The target was the outer membrane lipoprotein of an uncultured Caudovirales phage.

Target sequence: MNKKFAAIGVMALTLTTCSTPSQAYEQKPTVSKVVTAPSFMNSLKELEIKAKISMNTNKLNSAISHLKKYVGKTWYVFSGNTPRGWDCSGLTMWTYEQLGIELKHSASVQKNSGIKHKTPKIGDIVAFGWKGWSGAAHVGIYIGNGKMIHAPSPGHRTMVENIAKFAKYGYSKVTYTRIVQTN

Starting minibinder: MDDLERRFAEFLDLPEDALSELLRRLAAARSPEEVRRIFEEARRRYGLRESPRWGAAYNFFVEWVRDRRRR

Folding the sequences together gives this model.
């Protein structure tokens, strides 16, 4: 298939096969009219959305890959938000900074900074709290298979944790907040 | 806050009077730095080990104070 058929920059009209009546509409739409047709604009919008979703997915996977390098290394440090030391909401804050997204240094604000979903996706903020409370006491980054990366508490390093097991330490509610659309 | 503080009290393994004092100081804390100092002092004073439940209480009060300071 020759991909540069459109290099002449002319054929908004689809190439129909052998039986196309070449002069069916004598009126050739102007280039500007064809470009602004509603169906064409909808197609551009869909392509833009898909490109953004793909870009978000790639950036998030890269940020998580970087985050994984600190598992078993970076200590929990109160008020920290860098790989030199972070608390729970500082870890998530740093992760999303890698996408150019500024989260507040607050688990409760982060829980409510996106769209909540019942089924988690990689990169979601996993928020822990209690029924009847809109805030969060703890957060981490979902990495698949029911697991997260988080900074658990003082005296611990960044770790991979089973979410359901961690919740049994005293949390009655777990939520998944999606900050950006991904695949 | 009183119900949430009481829920966290279930996780802290302290004598009743020590628990009451700790929760009172935490409820009055005005900064995350103050929360940190209160927890560090209590851990040293009572010989407490880090645990998931101690960590949960710590993180809650840090985040709770941050939320109040943003108002």
């Amino acid at each position: 298939m020759n991909k540069k058929f459109a290099a002449i920059g002319v054929m908004a009209l689809t190439l129909t096969t052998c039986s196309t009546p070449s002069q069916a509409y004598e009126q050739k739409p102007t280039v500007s009219k064809v470009v602004t047709a509603p169906s064409f604009m909808n197609s551009l919008k869909e392509l833009e959305i898909k490109a953004k979703i793909s870009m978000n997915t790639n950036k998030l996977n890269s940020a998580i890959s970087h985050l994984k390098k600190y598992v078993g290394k970076t200590w929990y440090v109160f008020s920290g938000n860098t790989p030199r030391g972070w608390d729970c909401s500082g870890l998530t804050m740093w992760t999303y900074e890698q996408l150019g997204i500024e989260l507040k240094h607050s688990a409760s604000v982060q829980k409510n900074s996106g769209i909540k979903h019942k089924t988690p996706k990689i990169g979601d903020i996993v928020a822990f709290g209690w029924k009847g409370w809109s805030g969060a006491a703890h957060v981490g980054i979902y990495i698949g298979n029911g697991k997260m990366i988080h900074a658990p508490s003082p005296g611990h390093r960044t770790m991979v944790e089973n979410i359901a097991k961690f919740a049994k330490y005293g949390y009655s509610k777990v939520t998944y907040t999606r900050i950006v659309q991904t695949n | 806050m009183d119900d949430l503080e009481r829920r966290f009290a279930e996780f802290l393994d302290l004598p009743e009077d020590a628990l009451s004092e700790l929760l009172r100081r935490l409820a009055a804390a005005r900064s995350p730095e103050e929360v940190r100092r209160i927890f560090e002092e209590a851990r040293r004073r009572y010989g407490l080990r880090e645990s998931p439940r101690w960590g949960a209480a710590y993180n809650f009060f840090v985040e709770w104070v941050r939320d109040r300071r943003r108002r």

All structures and binding changes described here were computed predictions, not measurements.

## Candidate 1: R36Q+Y58L

R36Q+Y58L was expected to weaken binding. In the starting binder, Arg36 lay against the target's Phe78, and Tyr58 against its Tyr76 and Pro154. The candidate could not be placed reliably, so its contacts were unknown. Leucine may have covered those rings less well than tyrosine, but either substitution could have been responsible.

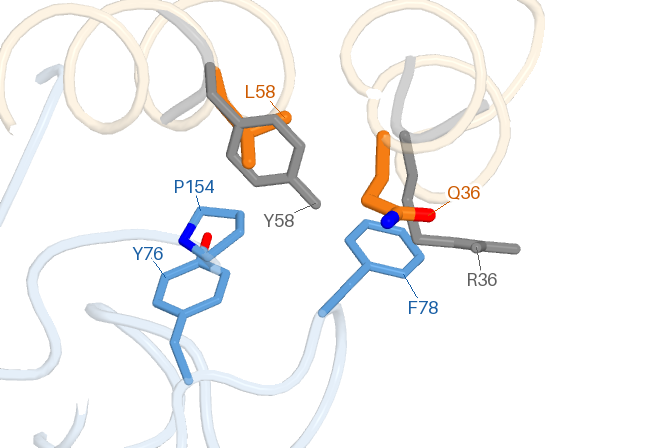
Y58L and R36Q laid onto the parent's pose near target Tyr76, Phe78 and Pro154, with old side chains gray, new ones orange and target residues blue. The close-ups each come from a single predicted structure, whose polar contacts are dashed; the description keeps to bonds found in a majority of the models.

## Candidate 2: E50Q+E63K

Bottom line on E50Q+E63K: much poorer predicted binding, with no dependable pose. The binder's Glu50 had rested on target Pro154, while Glu63 hydrogen-bonded to target Ser89 and the Ala107 backbone. Lysine reverses the charge and cannot accept hydrogen bonds, a plausible cause, although E50Q may have contributed.

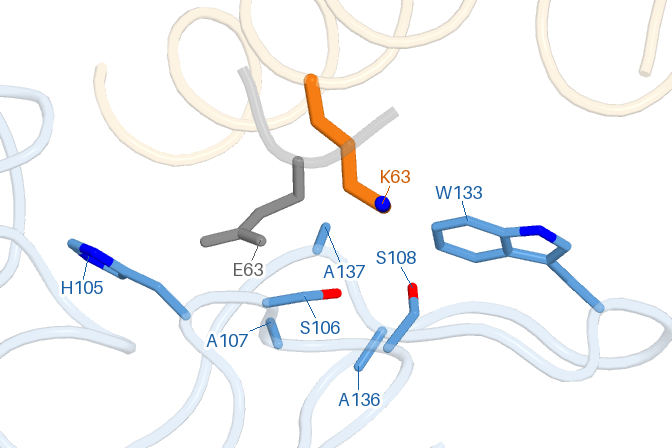
E63K beside target Ser106, Ala107 and Ser108.

## Candidate 3: L4F

Compared with the parent sequence, L4F was predicted to bind far worse. Leu4, in the binder's first helix, had nestled against target Trp130 and Trp133. Phenylalanine is also hydrophobic, but its larger, rigid ring may not have fitted there. No trustworthy complex emerged to check this.

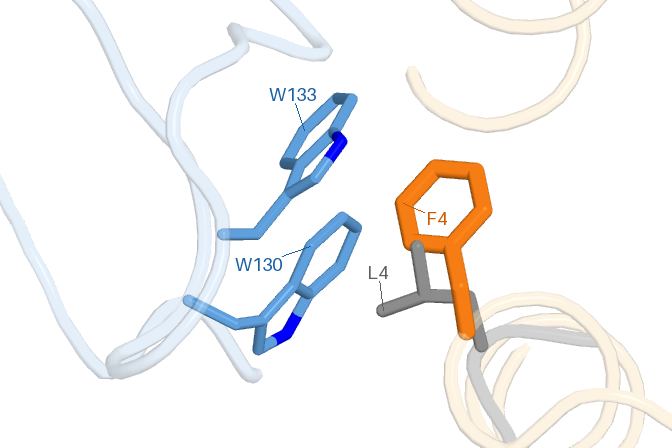
L4F with target Trp130 and Trp133.

## Candidate 4: E50A+G55A+D67R

The model suggested that E50A+G55A+D67R left affinity much lower and the pose uncertain. The substitutions shortened the side chain on target Pro154, added a methyl where the binder grazed target Ser153, and replaced an aspartate that hydrogen-bonded to target Ser106 and Ser108. Their effects could not be separated.

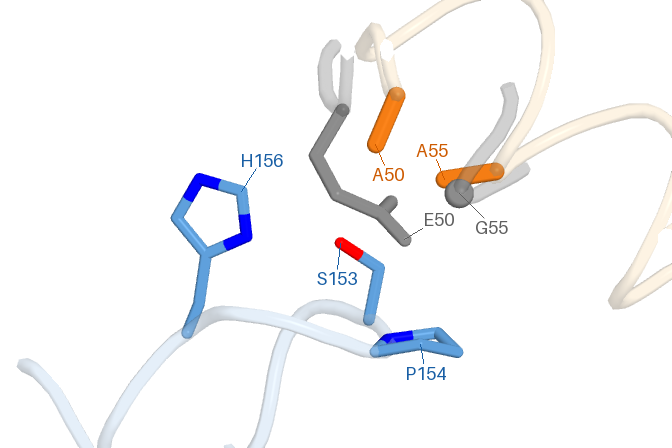
E50A and G55A near target Ser153, Pro154 and His156.

## Candidate 5: P32F+F60K+D67T

P32F+F60K+D67T was expected to reduce affinity. The binder's Pro32 had sat on target Phe78, Phe60 on target Trp130, Trp133 and Ala137, and Asp67 by the target serines. A charged lysine on that hydrophobic patch seemed a likely liability, but with three substitutions and no settled pose, this remained a guess.

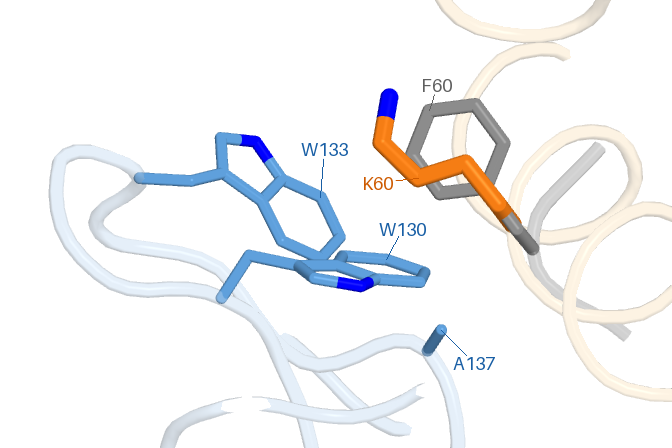
F60K facing target Trp130, Trp133 and Ala137.

## Candidate 6: P32A+E33K

For P32A+E33K, the bottom line was poorer predicted binding. Both positions, in the binder's third helix, faced target Phe78, which Pro32 leaned on and Glu33 only brushed. Losing proline's ring or reversing the neighbouring charge could have mattered, and the predicted complex was too uncertain to say which.

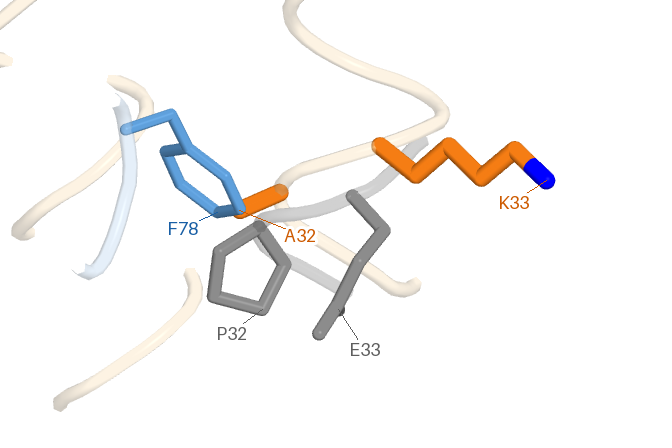
P32A and E33K next to target Phe78.

## Candidate 7: F60Y

Against the parent sequence, F60Y came out worse in predicted binding and lacked a reliable pose. Tyrosine added only a hydroxyl to the binder ring that met target Trp130, Trp133 and Ala137. This suggested that the patch disfavored a polar group at position 60, consistent with the earlier lysine candidate.

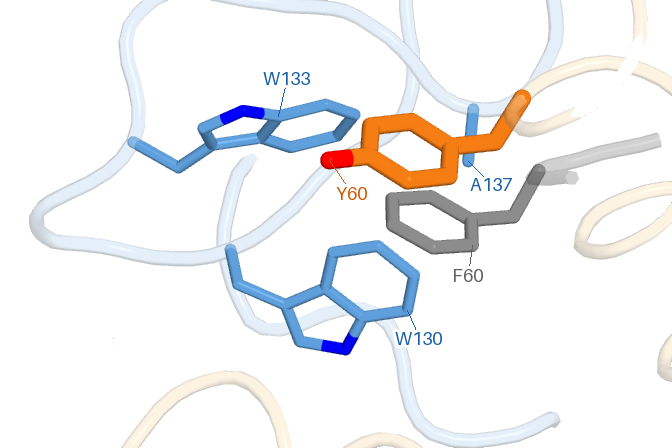
F60Y among target Trp130, Trp133 and Ala137.

## Candidate 8: E50L+Y58V

According to the model, E50L+Y58V lowered affinity sharply, and the binder's placement became unclear. Both original residues had touched target Pro154, and Tyr58 also reached target Tyr76. Valine is much shorter than tyrosine and a poor helix former, so it may have weakened this packing, though its effect was not isolated.

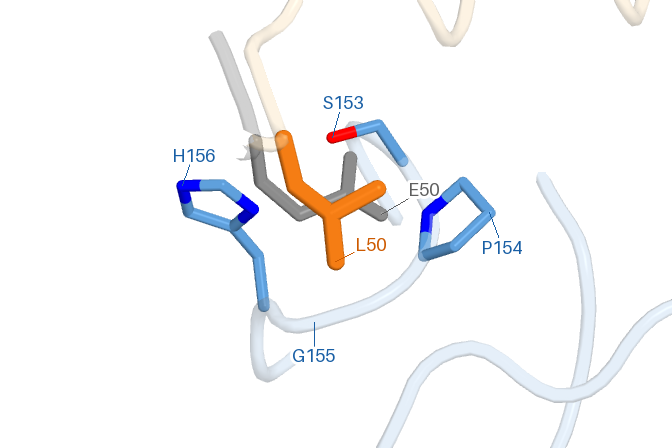
E50L beside target Ser153, Pro154, Gly155 and His156.

## Candidate 9: P32I+P52I

P32I+P52I was expected to weaken binding greatly. The binder's two prolines had rested on target rings, Pro32 on Phe78 and Pro52 on Tyr169. Branched isoleucine may have fitted poorly at one or both, but there was no credible pose to show it.

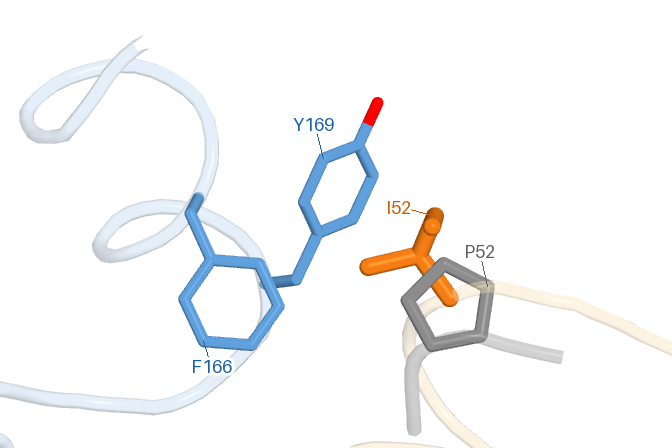
P52I near target Phe166 and Tyr169.

## Candidate 10: E63P

The verdict on E63P was far poorer predicted binding, without a well-defined complex. The binder's Glu63 had packed against target Ser106 and Ala107 and hydrogen-bonded to Ser89 and the Ala107 backbone. Proline removed the carboxylate and probably also distorted the fourth helix, which carried much of the interface.

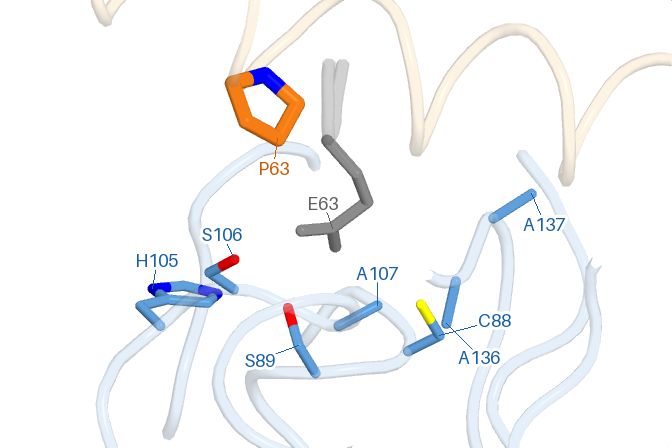
E63P with target Ser89, Ser106 and Ala107.

## Candidate 11: S51T+P52A

Relative to the parent sequence, S51T+P52A was predicted to bind worse. The binder's Ser51 had only skimmed target Ser153, whereas Pro52 lay on target Tyr169. Alanine offered that ring less surface, a possible explanation that the uncertain pose and the accompanying threonine left open.

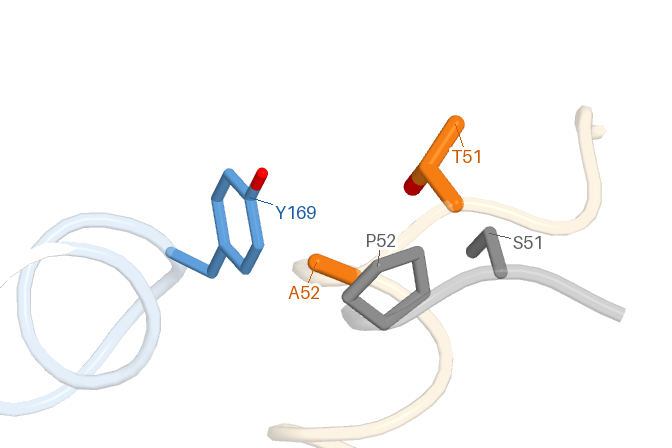
P52A and S51T near target Tyr169.

## Candidate 12: S20E+G55A+Y58F

The model indicated that S20E+G55A+Y58F left affinity lower than before. The binder's Ser20 had made no lasting target contact, Gly55 had grazed target Ser153, and Tyr58 had covered target Tyr76 and Pro154. The last two substitutions were the likelier causes, but no firm pose distinguished them.

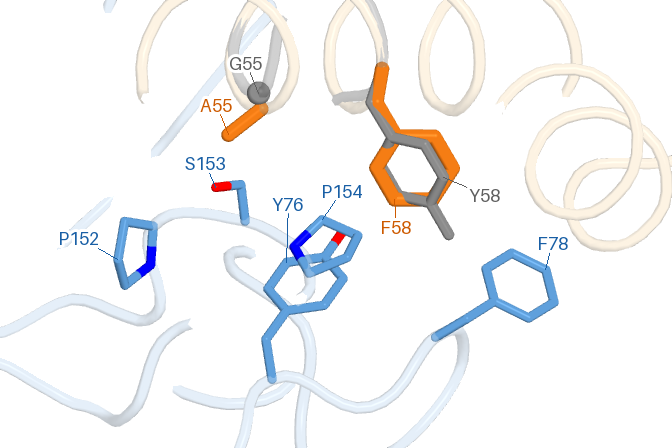
Y58F and G55A laid onto the parent's pose near target Tyr76, Ser153 and Pro154.

## Candidate 13: P52R

P52R was expected to improve binding. The binder's Pro52 had packed only against target Tyr169. Arginine kept that contact, extended to target His156 and Phe166, and formed a salt bridge with target Glu161. Its length and positive tip appeared to suit these rings and their acidic neighbour, offering what isoleucine and alanine could not. This candidate became the parent sequence.

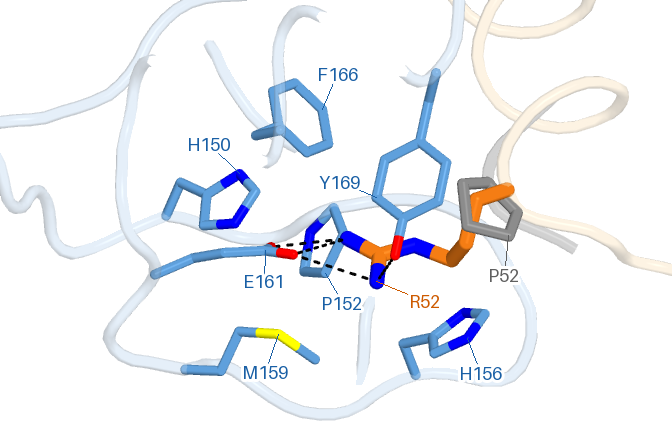
P52R with target His156, Glu161, Phe166 and Tyr169.

## Candidate 14: D67E

Bottom line on D67E: predicted binding was essentially unaffected. The binder's Asp67 had hydrogen-bonded to target Ser106 and Ser108, whereas the longer glutamate merely brushed target Trp133. Nearby, binder Glu63 switched its hydrogen bond from target Ser89 to Ser106, and Asn59 replaced Phe60 against target Ala137. Gains and losses seemed to cancel, and the parent sequence was kept.

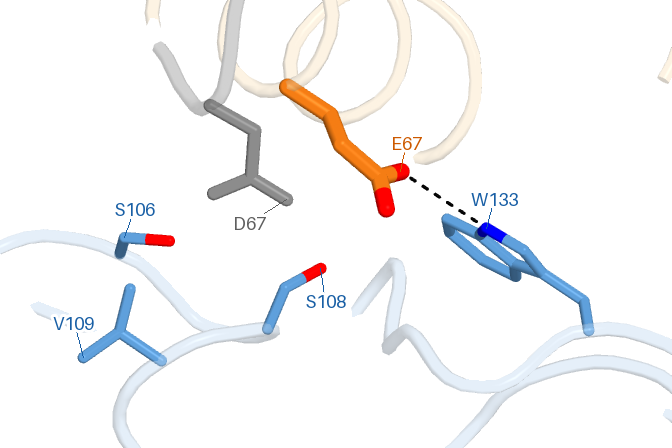
D67E near target Ser106, Ser108 and Trp133.

## Candidate 15: R36D+W54A+D67E

Compared with the parent sequence, R36D+W54A+D67E was predicted to bind far better. The binder's Asp36 still lay on target Phe78, Ala54 gave up the tryptophan's contact with target Pro154, and Glu67 hydrogen-bonded to target Ser108 and packed against Trp133.

Elsewhere, binder Glu50 gained contact with target Gly155 and a backbone hydrogen bond to His156. Binder Glu63 traded target Ser89 for Ser108, and Phe60 left target Trp133 and Ala137. Removing the bulky Trp54 may have let the binder's loop settle closer. Because D67E alone had been neutral, the gain appeared to need at least one of the other substitutions. All three were carried forward.

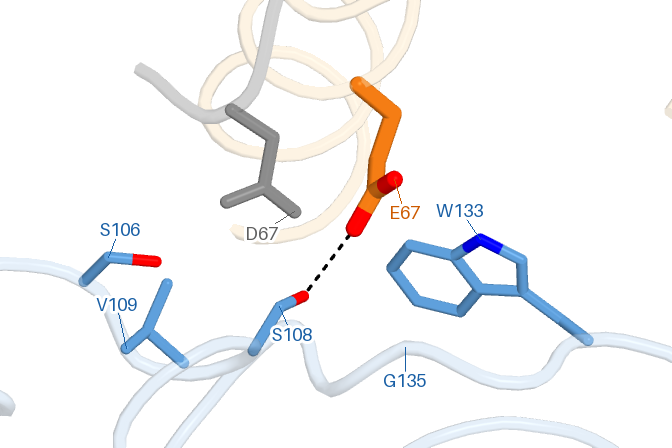
D67E with target Ser106, Ser108 and Trp133.

## Candidate 16: Y58F

The model suggested that Y58F left affinity far lower. Phe58 still met target Tyr76 and Pro154, but the binder shifted. Its Phe8 lost target Trp130 and its Phe11 lost Tyr169 and Gly170, while Ala56 and Phe60 gained contacts with the target tryptophans. The hydroxyl seemed to matter for positioning, although the contacts did not explain how. Tyr58 was retained.

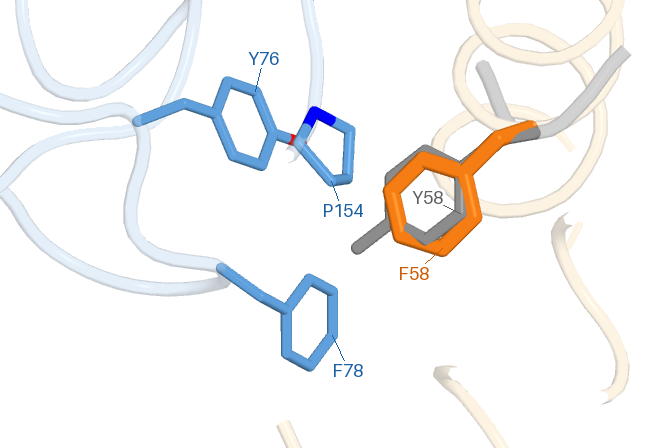
Y58F beside target Tyr76, Phe78 and Pro154.

## Candidate 17: D36H+W64L

D36H+W64L was expected to strengthen binding. The binder's His36 packed against target Phe78, as aspartate had. Trp64 had made no steady contact, but Leu64 reached target Trp133, as did the binder's Leu4 and Phe60. Binder Glu63 gained target Ala136, while Phe11 lost Gly170. A fuller hydrophobic cluster around Trp133 plausibly helped, as might histidine's ring against Phe78, but neither substitution was tested alone. Both were kept.

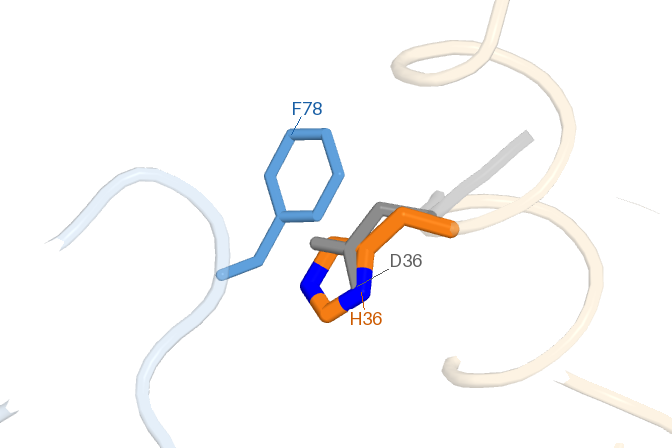
D36H next to target Phe78.

## The resulting design

Candidate 17 was the best overall, carrying R36H+P52R+W54A+W64L+D67E. It had a confidently modelled interface and was predicted to bind far better than the starting minibinder.

Final sequence: MDDLERRFAEFLDLPEDALSELLRRLAAARSPEEVHRIFEEARRRYGLRESRRAGAAYNFFVELVRERRRR

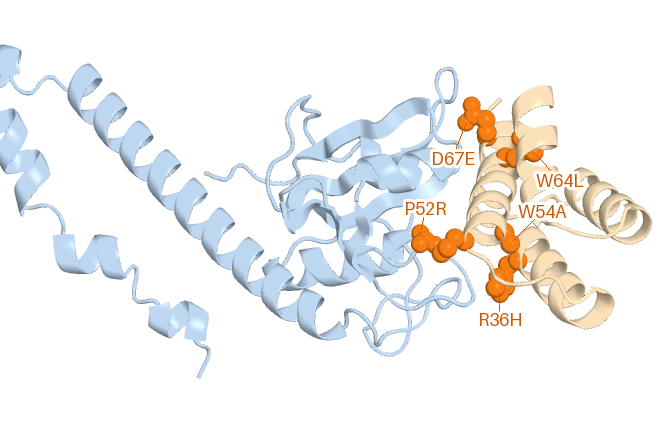
The final complex, with the target pale blue, the binder pale orange and side chains that differ from the start as orange spheres.

## What the target wanted

The predictions favored hydrophobic side chains of the right shape around target Trp130 and Trp133, supplied by the binder's Leu4, Phe8, Phe60 and Leu64. A larger ring at position 4 or an added hydroxyl at 60 was disfavored.

They also favored a long, positive side chain at binder position 52, where arginine paired with target Glu161 and lay against His156, Met159 and Tyr169. Tyrosine was preferred at binder position 58, against target Tyr76 and Pro154, and even phenylalanine was a poor replacement. Target Phe78 accepted several side chains at binder position 36, with histidine joining Pro32 and Glu33 in the final design.

Polar contacts came from the binder's Glu50 backbone to target His156, Asn59 to Tyr171 and the Pro152 backbone, Glu63 to Ser108, and Glu67 to Ser134. Proline at 63 was strongly disfavored. On the weaker evidence of combined substitutions, the predictions favored a small residue at 54, keeping Pro32, Glu50 and Gly55, and avoiding positive charge at 60, 63 and 67.